Mutating an antibody Fv against an ABM domain-containing protein

A glutamine on one helix of the target, an ABM domain-containing protein, lay cradled in the starting antibody's CDR-H2 loop, offering an amide that can both donate and accept hydrogen bonds. The site also included strand residues and a helical stretch rich in positive charge.

Target sequence: MSLTVMITYTGKEDHAKQFMEEMIEQGIVNKIRAQEGNERYEYYLPVEDQHSILLIDRWKNQSALDIHHQSDMMKQIAILRKKYQLSMKVETFATD

Starting Fv: VH: QVQLQQSGPRLVRPSQTLSLTCAISGDSVTNREKLWSWIRQSPSRGLEWLGRTRYTTEWKNDYAVSVKSRITVNPDTSRNQFTLQLNSVTPEDTALYYCARTPLYDLALWTVFEYWGQGTLVTVSS VL: QSALTQPASVSGSPGQSITISCTGTSSDVGDDDFVSWYQQHPDKAPKVLLYEDDERASGVSSRFSGSKSGNTASLTISGLQAEDQADYHCSSLAKGGTVVFGGGTKLTVL

All complexes described here were modelled, and every outcome was a prediction, not a measurement. The prefixes H: and L: mark the antibody's heavy and light chains, and unprefixed residues belong to the target. Numbering is sequential along each chain. Each variant was built on the baseline, the best design up to that point.

1. Against the target, the L:D33P form was predicted to perform on a par with the baseline. In CDR-L1, L:Asp33 had formed a salt bridge with Lys75, whereas proline rested against Ala78 and Ile79. The new nonpolar contact may have compensated for the lost charge pair. The starting design remained the baseline.

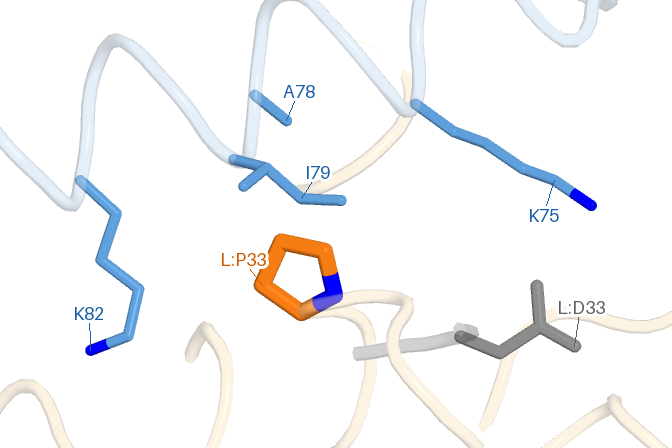
L:D33P near Lys75, Ala78 and Ile79, with the old binder laid onto the new pose, the old side chain gray, the new one orange and target residues blue. Only one of the repeated predictions is pictured each time, with dashes for its possible hydrogen bonds; some don't hold up in repeat predictions, and the text doesn't count them.

2. Upon H:Y105L/H:A108S, the complex was predicted to form about as readily as before. Within CDR-H3, leucine preserved the tyrosine's contact with Val90, while serine donated or accepted a hydrogen bond at Arg81 where alanine had only grazed Ala78. The added polar contact brought no evident net benefit, and neither mutation was kept.

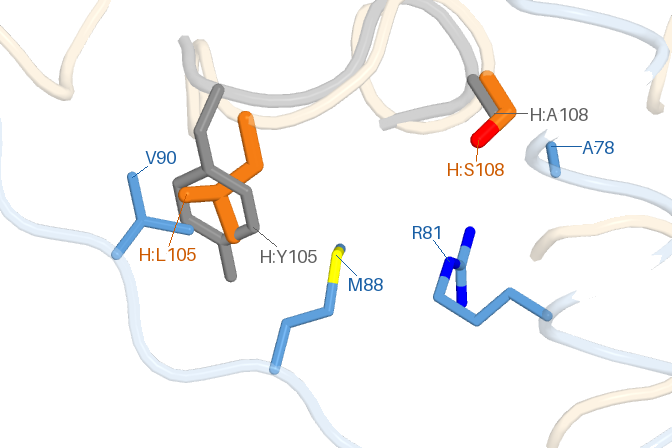
H:Y105L/H:A108S with Ala78, Arg81, Met88 and Val90.

3. The H:K34M/H:L107I variant's predicted engagement with the target intensified greatly. In CDR-H3, H:Leu107 had lain against His69 and Gln70; isoleucine lay against Gln70 and Met74, whose flexible, nonpolar side chain may suit its branched shape. Neither H:Lys34 nor H:Met34 in CDR-H1 made a lasting target contact. Elsewhere, L:Phe34 reached Ile79, while the H:Thr56 hydrogen bond to Gln62 and the L:Asp32 bridge to Lys75 disappeared. The two mutations' effects could not be separated, and both entered the baseline.

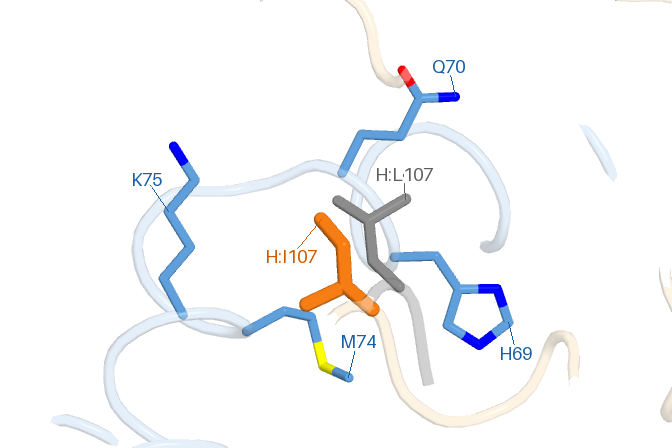
H:L107I with His69, Gln70, Met74 and Lys75.

4. The light-chain mutations L:D33G/L:F34L/L:E55S sharply weakened predicted binding. Glycine gave up the salt bridge to Lys75, and serine in CDR-L2 gave up one to Lys82. The L:Phe34 ring had covered Ala78, Ile79 and Lys82, but leucine merely brushed the first two. Losing charge pairing and packing together probably loosened the hold on this basic stretch, despite some new heavy-chain contacts. The baseline stood.

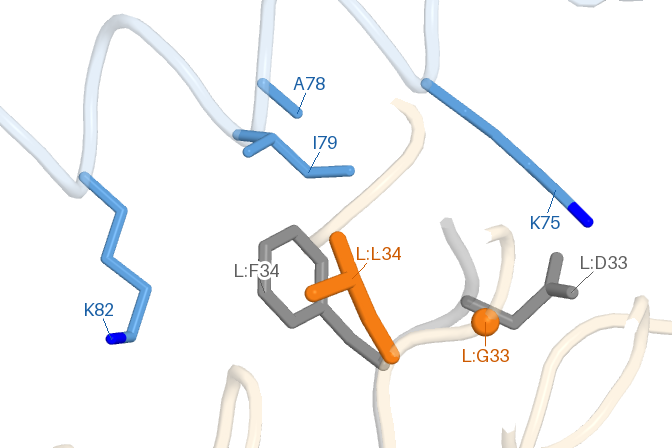
L:D33G/L:F34L with Lys75, Ala78, Ile79 and Lys82.

5. The H:R32I/H:A108Y form performed far worse than the baseline in the predictions. Isoleucine in CDR-H1 retained the arginine's contact with Thr92 and added Phe93, while tyrosine spread over Met74, Lys75 and Ala78, where alanine had made little contact. However, H:Glu33 lost its Val90 contact and a hydrogen bond to Thr92, and H:Thr57 lost one to Gln62. The extra packing may have come at the expense of neighbouring polar interactions. Both mutations were dropped.

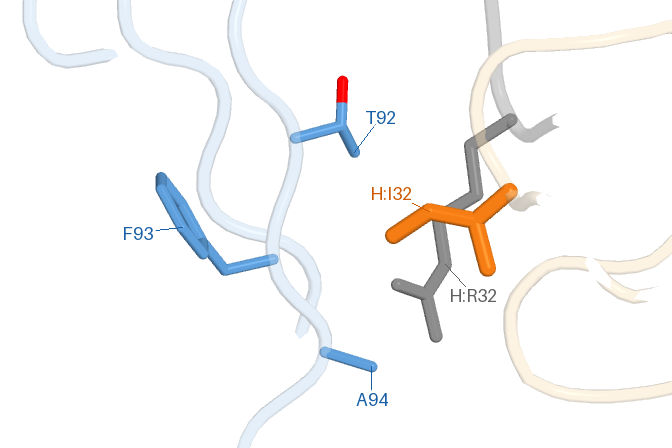
H:R32I with Thr92, Phe93 and Ala94.

6. Upon H:Y105K/H:I107V/L:D31N, the modelled complex formed much less readily. Lysine kept the tyrosine's contact with Val90 but not with Met88, and the smaller valine met His69 instead of Gln70 and Met74. Asparagine lost the aspartate's faint touch on Ile79, and H:Trp110 left Gln70. Poorer coverage of the two target methionines was one plausible cause. The baseline was retained.

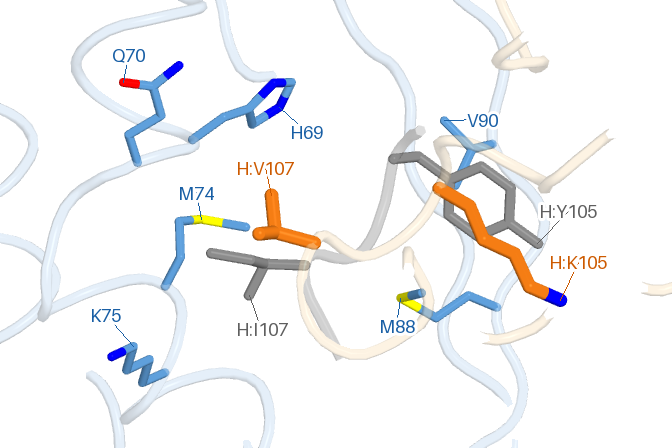
H:Y105K/H:I107V with His69, Gln70, Met74, Met88 and Val90.

7. The H:T57F variant's engagement with the target was predicted to fade. In CDR-H2, H:Thr57 had nestled against Met1 and Leu3 and bonded to Gln62 through both backbone and side chain. Phenylalanine extended the packing to Ala94 but, lacking a hydroxyl, kept only the backbone bond. H:Glu33 also lost a hydrogen bond to Thr92. Although H:Thr56 regained its bond to Gln62, a small polar residue seemed the better fit, and H:Thr57 stayed.

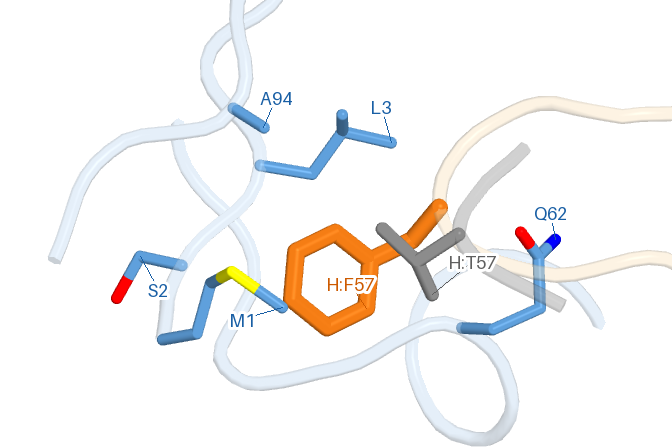
H:T57F with Met1, Leu3, Gln62 and Ala94.

8. Spanning both chains, H:T56L/H:W110E/L:G30E strengthened predicted binding. Leucine sat against Leu3 and Gln62 as threonine had, and H:Glu110 gave up the tryptophan's contact with Gln70. In CDR-L1, L:Glu30 formed a salt bridge with Lys75 where glycine had offered no stable contact, and L:Asp32 recovered its own bridge to that lysine. This acidic cluster may have outweighed losses at Gln70, Met88 and Thr92, though no mutation was tested alone. All three were carried forward.

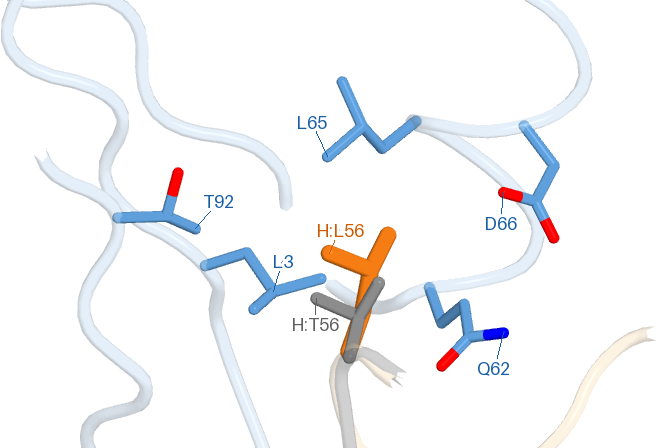
H:T56L with Leu3, Gln62, Leu65 and Asp66.

9. Against the target, the H:R32G/H:L56K form was computed to perform much worse than the baseline. Glycine removed the arginine's packing against Thr92. Lysine maintained the leucine's contacts with Leu3 and Gln62 and hydrogen-bonded to Thr92, and H:Glu33 gained a bond there too. These additions apparently could not offset the missing arginine, the greater flexibility of glycine or a charge placed beside Leu3. The variant was set aside.

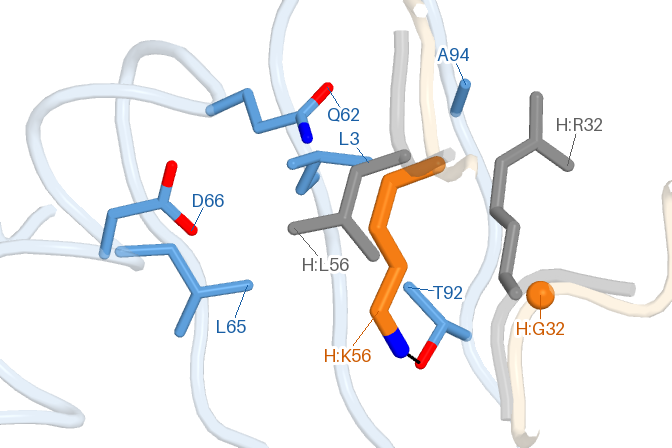
H:R32G/H:L56K with Leu3, Gln62, Thr92 and Ala94.

10. Upon H:R32A, the complex was expected to form far less readily. Alanine no longer reached Thr92, and neighbouring H:Glu33 lost both its Val90 contact and its hydrogen bond to the Thr92 backbone. This single mutation suggested that the long arginine side chain both touched the target strand and helped hold CDR-H1 against it. H:Arg32 was kept.

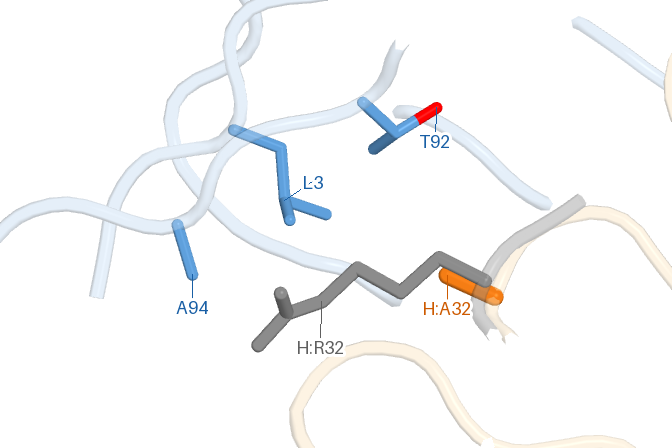
H:R32A with Leu3, Thr92 and Ala94.

11. The H:R54F/H:L56F/L:D54E variant's modelled engagement faded steeply. In CDR-H2, H:Arg54 had paired with Asp66, whereas phenylalanine only skimmed Gln62 and Asp66. H:Phe56 added contact with Leu65 and a backbone hydrogen bond to Gln62, and L:Glu54 preserved the bridge to Lys82. The lost arginine pairing was the most obvious suspect, although H:Lys60 took up a bridge to Asp66, so the contacts did not fully explain the decline. The baseline was unchanged.

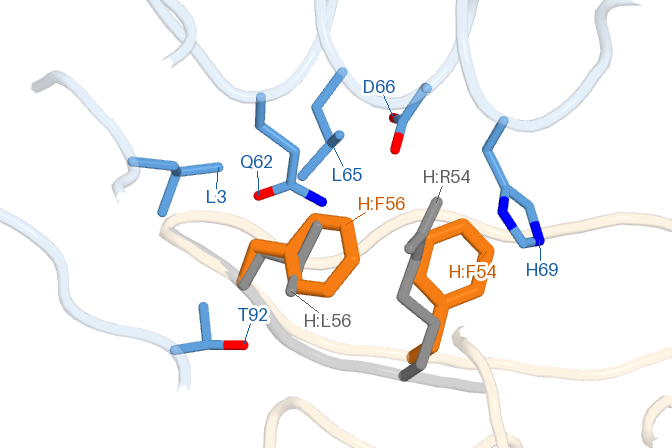
H:R54F/H:L56F with Leu3, Gln62, Leu65 and Asp66.

12. The heavy-chain mutations H:T57I/H:Y105R/H:D106I greatly weakened computed binding. Isoleucine at H:57 still met Met1 and Leu3 but could not make the threonine's side-chain bond to Gln62. Arginine lost the tyrosine's hold on Val90. H:Asp106 had bridged to Arg81 and touched Ala78 and Met88, while its replacement scarcely reached Met74. Several losses probably accumulated, and none of these mutations was adopted.

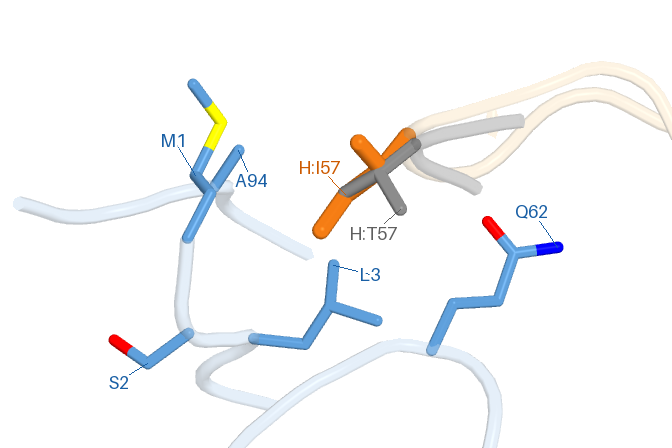
H:T57I with Met1, Leu3 and Gln62.

13. The H:E33N/H:E58N/H:K60Y form was predicted to fare worse than the baseline. H:Asn33 hydrogen-bonded to Thr92 and the Val90 backbone, but lost the glutamate's contact with Glu91 and its bond to the Thr92 backbone. H:Asn58 kept the main-chain bond to Gln62, and tyrosine exchanged the lysine's Asp66 contact for a hydrogen bond to Gln70. With contacts mostly traded for others, the cause was unclear. The baseline held.

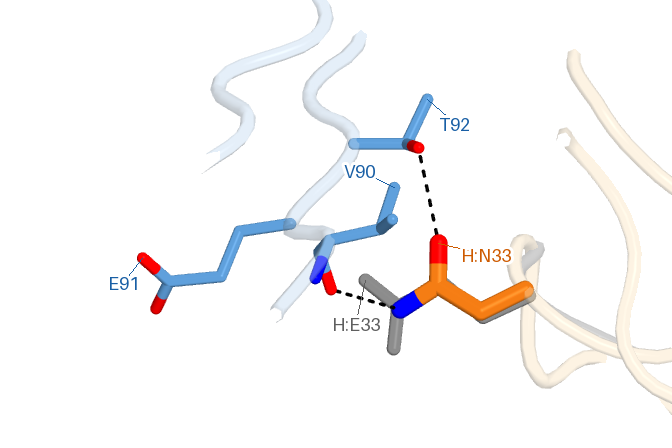
H:E33N with Val90, Glu91 and Thr92.

14. Upon H:R32H/H:R54P/L:F34L, the complex was predicted to form much less readily. The model could not place this variant reliably, so its contacts were unknown. In the baseline, H:Arg32 had touched Thr92, H:Arg54 had paired with Asp66, and L:Phe34 had covered Ala78, Ile79 and Lys82. Disturbing all these regions, with proline also constraining the backbone, may have left too little to orient the antibody. The variant was discarded.

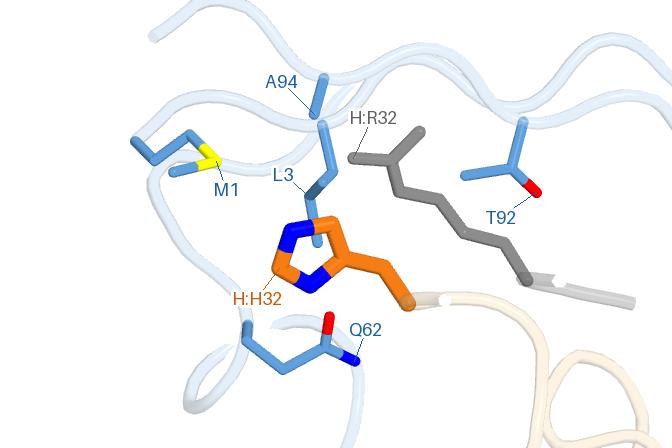
H:R32H with Leu3, Thr92 and Ala94.

15. The H:T111N variant's engagement with the target was expected to intensify. Neither threonine nor asparagine at this CDR-H3 position touched the target consistently, so the effect was presumably indirect, perhaps through loop shape. H:Leu104 gained contact with Val90 and H:Tyr105 a hydrogen bond to Asp66. Meanwhile, H:Asp106 lost its Arg81 bridge and Met88 contact, and L:Phe34 left Ile79. The mutation joined the baseline.

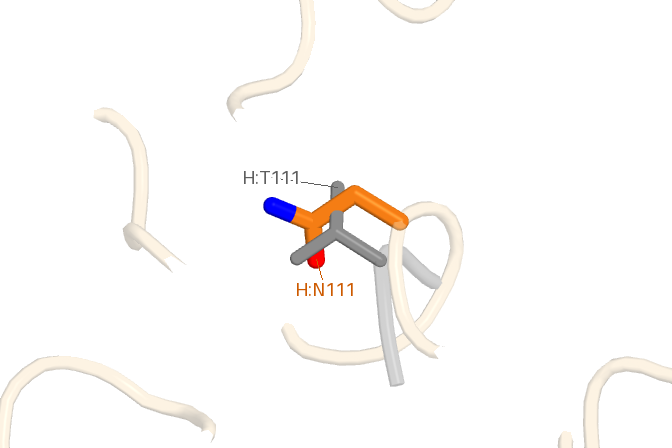
H:T111N, with no target residue near enough to be drawn.

The best design overall carried H:K34M/H:T56L/H:L107I/H:W110E/H:T111N/L:G30E. It was predicted to bind far better than the starting Fv, and its interface was modelled with confidence.

Final Fv: VH: QVQLQQSGPRLVRPSQTLSLTCAISGDSVTNREMLWSWIRQSPSRGLEWLGRTRYLTEWKNDYAVSVKSRITVNPDTSRNQFTLQLNSVTPEDTALYYCARTPLYDIALENVFEYWGQGTLVTVSS VL: QSALTQPASVSGSPGQSITISCTGTSSDVEDDDFVSWYQQHPDKAPKVLLYEDDERASGVSSRFSGSKSGNTASLTISGLQAEDQADYHCSSLAKGGTVVFGGGTKLTVL

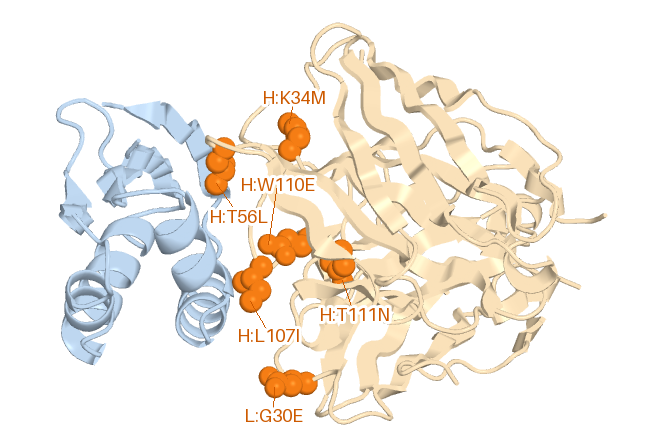
The whole final complex, with the target pale blue, the binder pale orange and side chains that differ from the start as orange spheres.

On the target's strands, the predictions favored arginine at H:32 against Thr92, with glutamate at H:33 running along Val90 to Thr92. Around Gln62 and Asp66, they favored the small, hydroxyl-bearing H:Thr57, accompanied by nonpolar H:Leu56 and positively charged H:Arg54. In CDR-H3, the preferred design placed H:Leu104 on Val90, H:Tyr105 at Asp66 and His69, and H:Ile107 against Met74 and Lys75, with H:Asn111 apparently helping from outside the interface.

For the basic helical stretch, the predictions favored an acidic light chain: L:Glu30, L:Asp32 and L:Asp33 around Lys75, L:Glu52 at Arg81, and L:Asp54 and L:Glu55 at Lys82, with aromatic L:Phe34 on Ala78. A single salt bridge could be spared, as at L:33 or H:106. The predictions argued most directly against shortening H:Arg32 to alanine or enlarging H:Thr57 to phenylalanine, and, from combined mutations only, against replacing H:Arg54 or L:Phe34. Extra hydrophobic bulk was generally disfavored where it came with the loss of established polar contacts.